Target, small ribosomal subunit protein bS20 from Chloroflexota: MPSIRSARVSNRRMLRNRSIRRSIRTYRTNAQRAFETGSLDESRTAASLVTRVLDKAARKGVIHPNKAARLKSRIAKKLNSIVS

Starting minibinder: PRRLSRRDRRELRRLIRQLKRVIKAAKENPKPKGQALYAAKSAAKRAKRLVKRGALPRRVYRAFKRLVRAIKRSGGDRAKIVREFKKVLRLLE

Predicted starting complex, target first:
Amino acid sequence: MPSIRSARVSNRRMLRNRSIRRSIRTYRTNAQRAFETGSLDESRTAASLVTRVLDKAARKGVIHPNKAARLKSRIAKKLNSIVS
Amino acid sequence: PRRLSRRDRRELRRLIRQLKRVIKAAKENPKPKGQALYAAKSAAKRAKRLVKRGALPRRVYRAFKRLVRAIKRSGGDRAKIVREFKKVLRLLE
């Protein structure tokens, strides 16, 4: 059994990580909606917000930087397909 | 008698709302083809999931597939794109 201090740190980290993952899902869902029905400006803004949250998640160690780069690349490709 | 679960009714309402918003967006978009195609493919995926759950008949999903093809062949014609989305919307209403 880990120490009480070690267990508390682990719990706070898990809750923070869950919150960040939930935020990623929310921003990706909002971007999907914007890509489907929003203006180009709304779509660009939504893509920027997803990018920001992915960068934050990578800085906090919630996702690997390579995963953040892949997801950002996919978002950029989706935005480019809409403007073409 | 009820054939649709509460979840399936909610997802169907979301699909209908999506189509209505896409039609409005397409009317206002100077170059509607890219966004319309993206939206048509997204709507078709939602329809496929509803068919797999038994909430939509296969003929409706086939109409969504025809929509995707029609948007690809539209040449970017706004009126044609709007018309094709309206056809599918009418099947759901």
């Amino acid at each position: 059994m880990p120490s009480i201090r070690s267990a508390r740190v682990s719990n706070r980290r898990m809750l923070r990580n869950r919150s960040i993952r939930r935020s990623i899902r929310t921003y990706r869902t909002n971007a999907q909606r914007a890509f489907e029905t929003g203006s180009l400006d709304e779509s660009r803004t939504a893509a920027s917000l997803v990018t920001r949250v992915l960068d934050k998640a990578a800085r906090k160690g919630v996702i690997h930087p390579n995963k953040a780069a892949r997801l950002k690349s996919r978002i950029a490709k989706k935005l480019n397909s809409i403007v073409s | 008698p009820r054939r649709l679960s509460r979840r399936d009714r909610r997802e169907l309402r979301r699909l209908i709302r999506q189509l209505k918003r896409v039609i409005k967006a397409a009317k206002e978009n100077p170059k509607p083809k890219g966004q319309a195609l993206y939206a048509a493919k997204s709507a078709a995926k939602r329809a496929k999931r509803l068919v797999k759950r038994g909430a939509l008949p296969r003929r409706v999903y086939r109409a969504f597939k025809r929509l995707v093809r029609a948007i690809k062949r539209s040449g970017g014609d706004r009126a044609k794109i709007v018309r094709e989305f309206k056809k599918v919307l009418r099947l759901l209403e």

All structures and binding outcomes here are computed predictions, and none has been checked by experiment.

## Step 1: R21W, A25M, K31R, G34V

Together, these binder substitutions are predicted to be very damaging. In the starting design, R21 and A25 on helix 1 rest against target T37. Loop residue K31 grazes target V83, and G34 on helix 2 grazes target S81 and I82. The variant cannot be placed reliably on the target. Added bulk may crowd the interface, but no single substitution can be blamed.

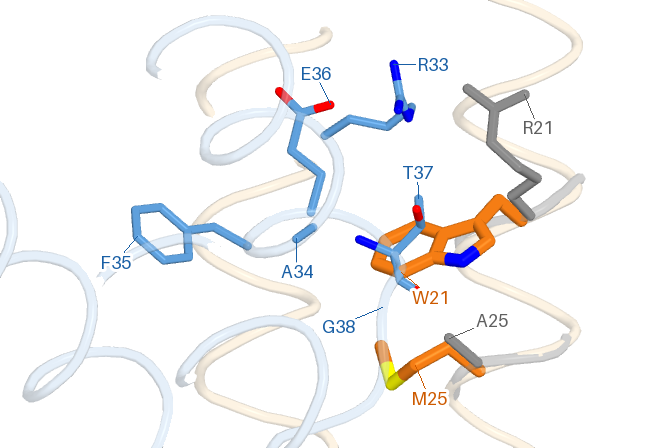
R21W and A25M overlaid on the starting pose near target E36, T37 and G38, with old side chains gray, new ones orange and target residues blue. These views use one predicted model apiece and draw its polar contacts as dashes; the text counts only contacts that most of the models share.

## Step 2: A39L

A39L alone is predicted to bind much more weakly. The alanine's methyl group, on helix 2, sits against target E36, and with leucine there is no dependable binding pose. A branched, nonpolar side chain is probably too large here and a poor neighbour for a carboxylate.

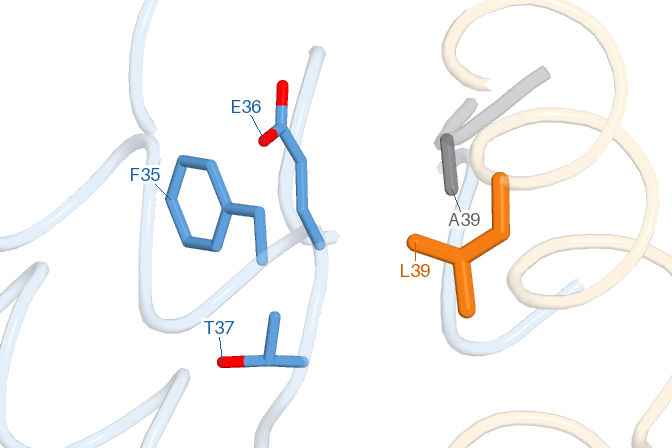
A39L beside target F35, E36 and T37.

## Step 3: R21D, A25S, G34S, Y38H

This set comes out far behind in the prediction. Binder Y38, on helix 2, hydrogen-bonds to target Q32 and lies against Q32, F35, E36, K78 and I82. Histidine offers that patch a smaller, more polar ring, while the other substitutions put short polar groups near target T37 and I82. Lost nonpolar contact is a plausible cause, though the variant's placement is too uncertain to tell.

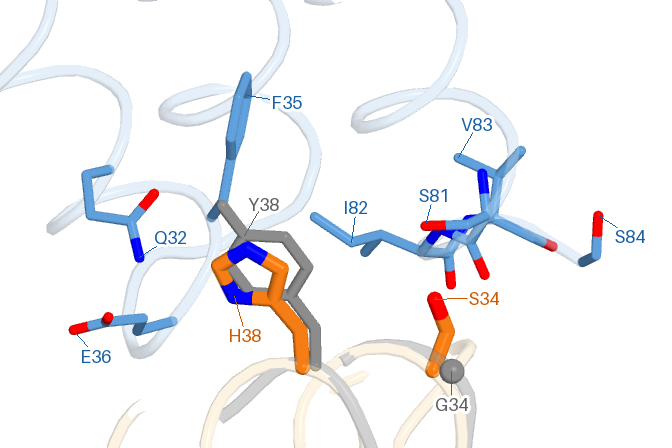
Y38H and G34S overlaid on the starting pose near target Q32, F35 and I82.

## Step 4: R21K, Y38W, A39H, R46L

The combination is predicted to be strongly damaging. Lysine keeps the charge near target T37, and binder R46 has no lasting target contact to lose. Y38W and A39H, however, enlarge adjacent residues that both touch target E36. Crowding there could explain why no credible complex emerges.

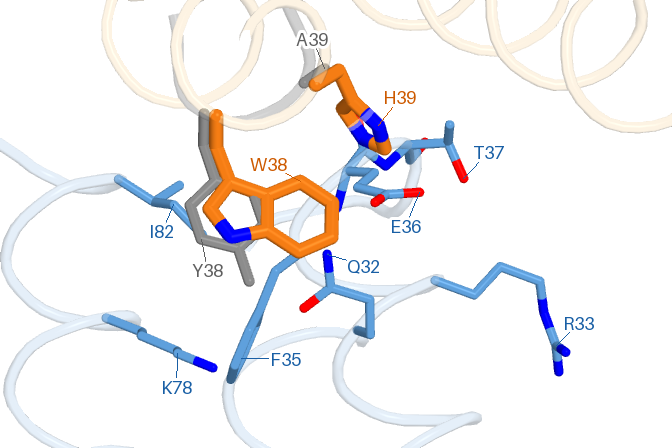
Y38W and A39H overlaid on the starting pose near target Q32, F35, E36 and I82.

## Step 5: Q18Y, G34W, Q35H, R46H

With these substitutions, predicted binding is far weaker. Binder Q18 had hydrogen-bonded to target E36. Binder Q35, on helix 2, had hydrogen-bonded to the backbone of target A34, F35 and G38, where a helix ends. Rigid rings may be unable to reproduce what those flexible amides do, and tryptophan adds considerable bulk near target I82. The new contacts cannot be determined.

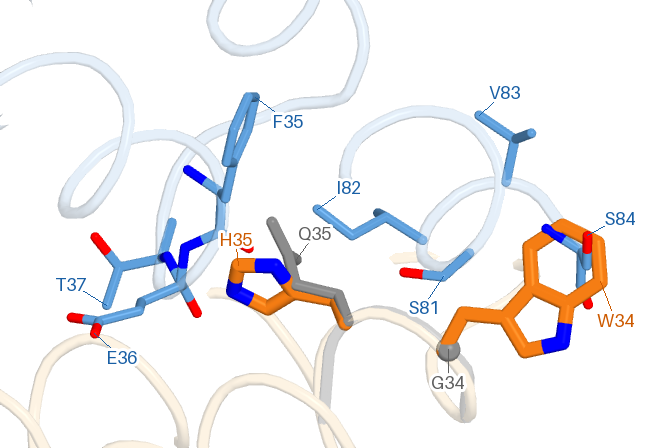
Q35H and G34W overlaid on the starting pose near target F35, E36 and I82.

## Step 6: A39R

A39R comes out far behind the starting design in the prediction. Arginine could in principle pair with target E36, which the alanine touches, yet no trustworthy pose results. Taken with leucine, this suggests that size limits this position even when the charge is complementary.

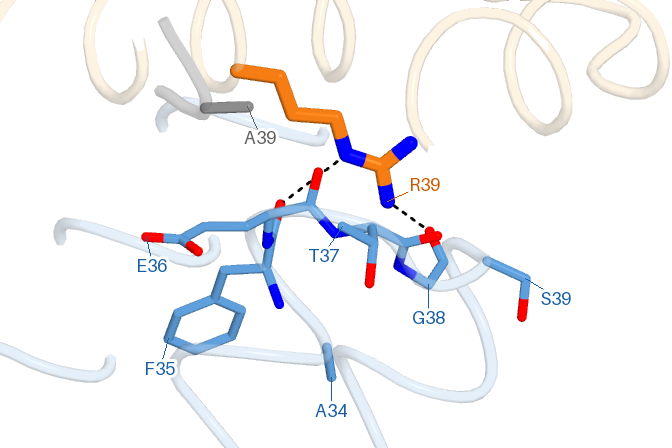
A39R beside target F35, E36 and T37.

## Step 7: Q35S

Q35S is predicted to be advantageous and becomes the current lead. The glutamine's hydrogen bonds to the target backbone disappear. Serine instead nestles against target G38 and I82, and its own backbone hydrogen-bonds to that of I82.

Elsewhere, binder Q18 switches its hydrogen bond to the backbone of target E36, binder A25 and A39 loosen their contacts, and binder R14 approaches the like-charged target R33. The shorter side chain seems to let the binder settle differently, although these mixed changes do not fully explain the gain.

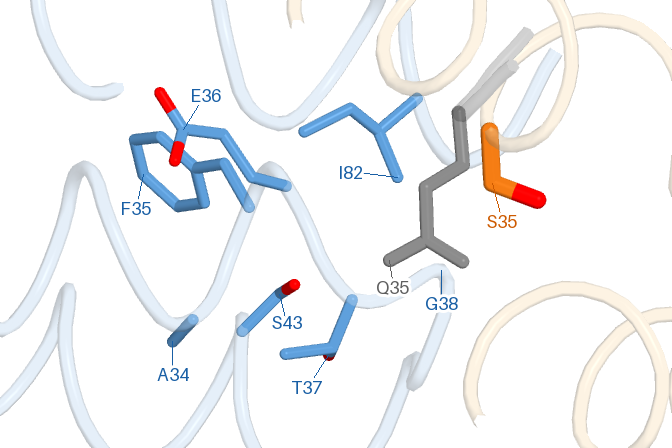
Q35S among target F35, G38 and I82.

## Step 8: A39S

Added to the current lead, A39S is predicted to bind much more weakly. Alanine and serine both only brush target E36, so the new hydroxyl gains no hydrogen bond to the target. Binder Q18 returns from the backbone of E36 to its side chain. Binder R21 leaves target T37 and, in place of R14, sits near the positive target R33. Repulsion and an unpaired hydroxyl may contribute, but the size of the loss is hard to account for.

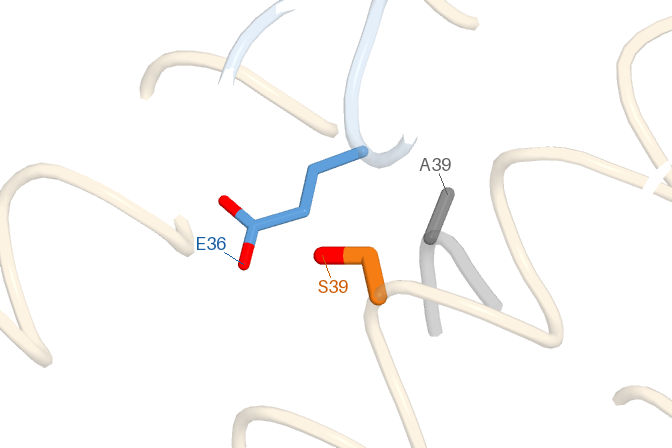
A39S next to target E36.

## Step 9: V22L

V22L on helix 1 comes out behind in the prediction. Both valine and leucine lean on target T37, and binder A39 even regains contact with target E36. The contacts do not explain the decline.

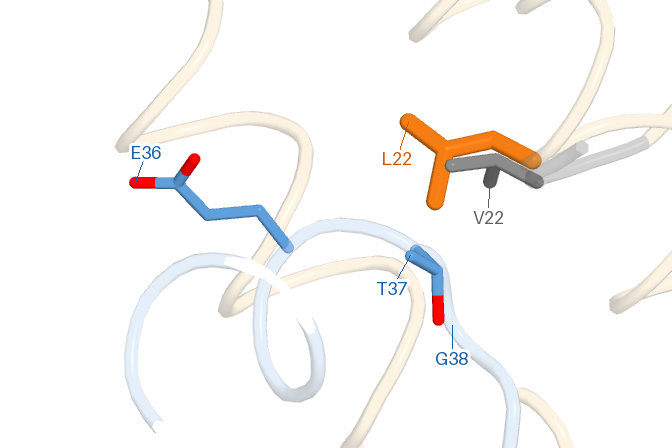
V22L near target E36, T37 and G38.

## Step 10: N29M

The loop substitution N29M is predicted to be very damaging. The asparagine only skims target G38 and L40, yet with methionine the binder has no well-defined position on the target. So light a contact hardly explains this. Asparagine may instead help shape the loop between helices 1 and 2.

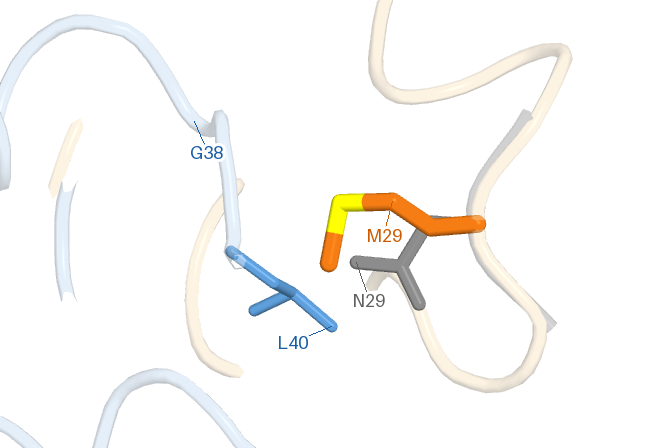
N29M overlaid on the current lead's pose near target G38 and L40.

## Step 11: R21L, S35Q, Y38F, A39S

This variant is predicted to bind more tightly and takes over as the current lead. Binder L21 keeps the contact with target T37 but gives up the arginine's salt bridge to target E42. The restored Q35 again hydrogen-bonds to the backbone of target A34, F35 and G38. Binder F38 loses tyrosine's hydrogen bond to target Q32, but its ring covers Q32 and K78 as well as F35, E36 and I82. Binder Q18 and V22 ease away from the target.

Binder S39 now hydrogen-bonds to the backbone of target E36, which it did not do in step 8. Its value therefore seems to depend on its neighbours, perhaps because Q35 holds helix 2 where the hydroxyl can reach. The gain belongs to the set as a whole.

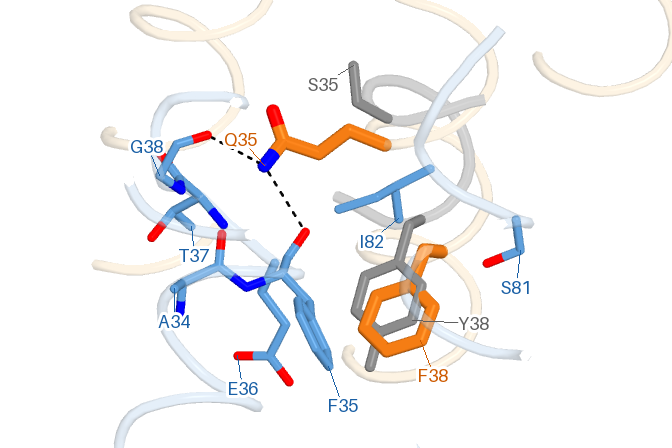
Y38F and S35Q against target A34, F35, E36, G38 and I82.

## Step 12: Q18E, V22I, F38M, R46K

These substitutions fall far behind the current lead in the prediction. Binder Q18 and V22 lie at the fringe of target E36 and T37, and binder R46 now forms a salt bridge with E36. Q18E brings a negative charge near that glutamate, while F38M replaces a broad ring with a flexible chain. Either might explain the lack of a reliable pose.

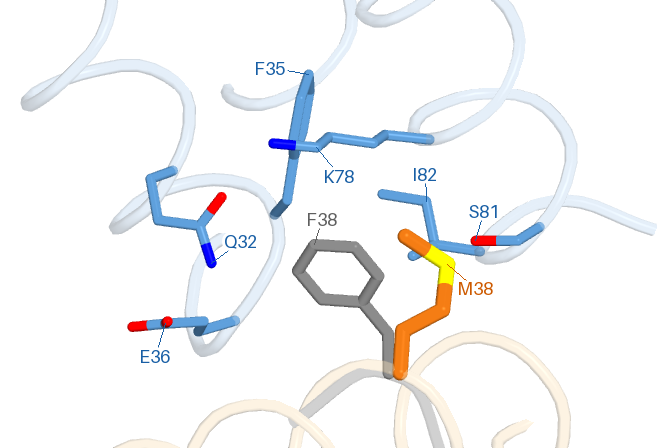
F38M overlaid on the current lead's pose near target Q32, F35, K78 and I82.

## Step 13: R14G, A25V, Q35D, F38N

Predicted binding is much weaker for this set, and its arrangement on the target is unresolved. R14G removes a like charge near target R33 but may destabilize helix 1, and A25V adds bulk by target T37. Aspartate at binder position 35 cannot donate hydrogen bonds to backbone carbonyls, and asparagine at 38 offers little surface to target F35 and I82. These last changes are plausible causes, though neither is tested alone.

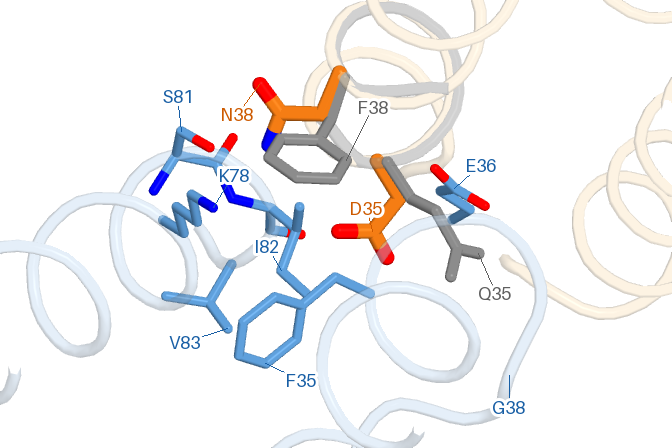
Q35D and F38N overlaid on the current lead's pose near target F35, E36 and I82.

## Step 14: L21A, A25V, G34E, F38W

A heavily damaging effect is predicted, with no convincing complex. L21A shortens the side chain resting on target T37, A25V enlarges its neighbour, and G34E introduces a charge beside target S81 and I82. As in step 4, tryptophan at binder position 38 may be too large, but both times it comes with other substitutions.

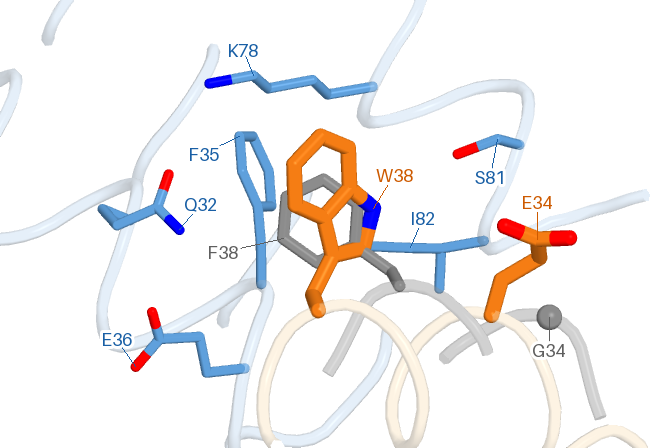
F38W and G34E near target F35, K78, S81 and I82.

## Step 15: S39L

S39L is predicted to bind far more weakly. It removes the hydroxyl that bonds to the backbone of target E36, and the variant's pose becomes uncertain. Leucine also did badly in place of alanine, so excess bulk is the likelier common cause.

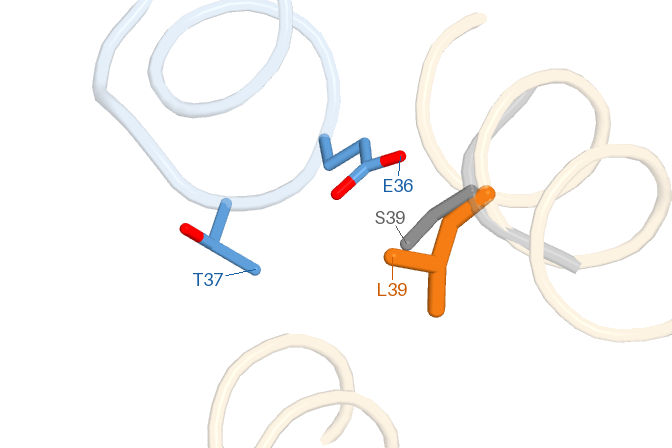
S39L beside target E36 and T37.

## Step 16: R14N, K31E, Q35A, R46K

This combination comes out behind in the prediction. Binder N14 removes the like-charge pairing with target R33, E31 lightly touches target V83, and K46 preserves the salt bridge to target E36. Binder A35 trades glutamine's hydrogen bonds for contact with target G38 and a backbone bond to target I82, much as serine did. That arrangement accompanied a gain in step 7, so it may suit the current lead less well, or the other substitutions may be responsible.

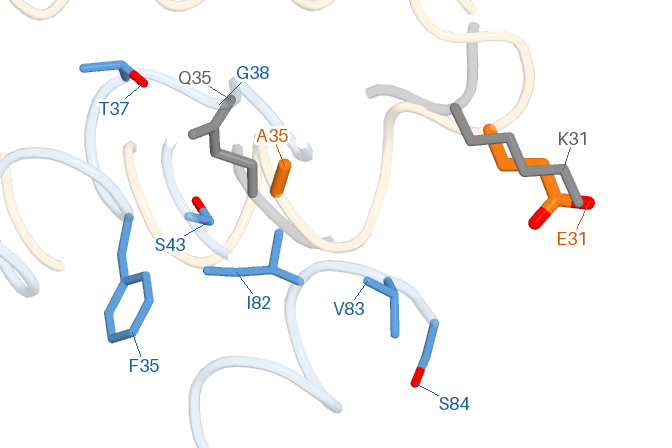
Q35A and K31E near target G38, I82 and V83.

## What the target favors

The best design overall is that of step 11. It differs from the start by R21L, Y38F and A39S, and is predicted to bind much more tightly, with a confidently modelled interface.

Final sequence: PRRLSRRDRRELRRLIRQLKLVIKAAKENPKPKGQALFSAKSAAKRAKRLVKRGALPRRVYRAFKRLVRAIKRSGGDRAKIVREFKKVLRLLE

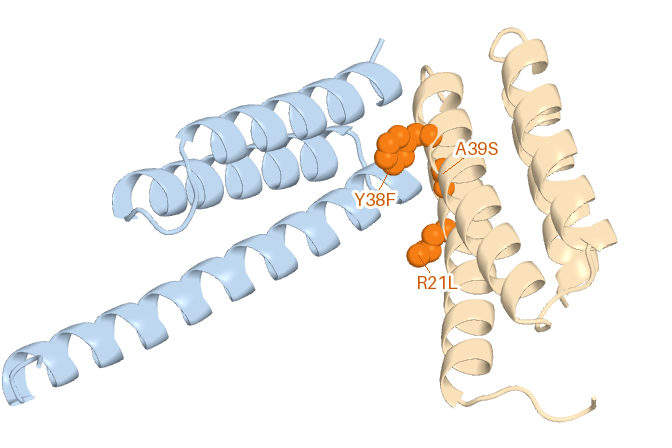
The final complex, with the target pale blue, the binder pale orange and side chains that differ from the start as orange spheres.

The predictions favor a binder helix laid across the target's helix end, from Q32 to G38, and the neighbouring K78 and I82. At binder position 38 they favor a six-membered aromatic ring over target F35 and I82, with no need for tyrosine's hydroxyl. At 35, glutamine bonds to the target backbone in the best design, although serine is preferred in the starting context. Position 39 needs to stay small, with serine favored only where it can reach the backbone of target E36. Binder S42 and R46 meet E36 with a hydrogen bond and a salt bridge, while binder L21 rests on target T37.

The predictions argue most directly against leucine or arginine at binder position 39, methionine at 29 and leucine at 22. Replacing G34, or putting tryptophan, histidine or a nonaromatic residue at 38, also looks unfavorable, though that evidence comes only from combined substitutions.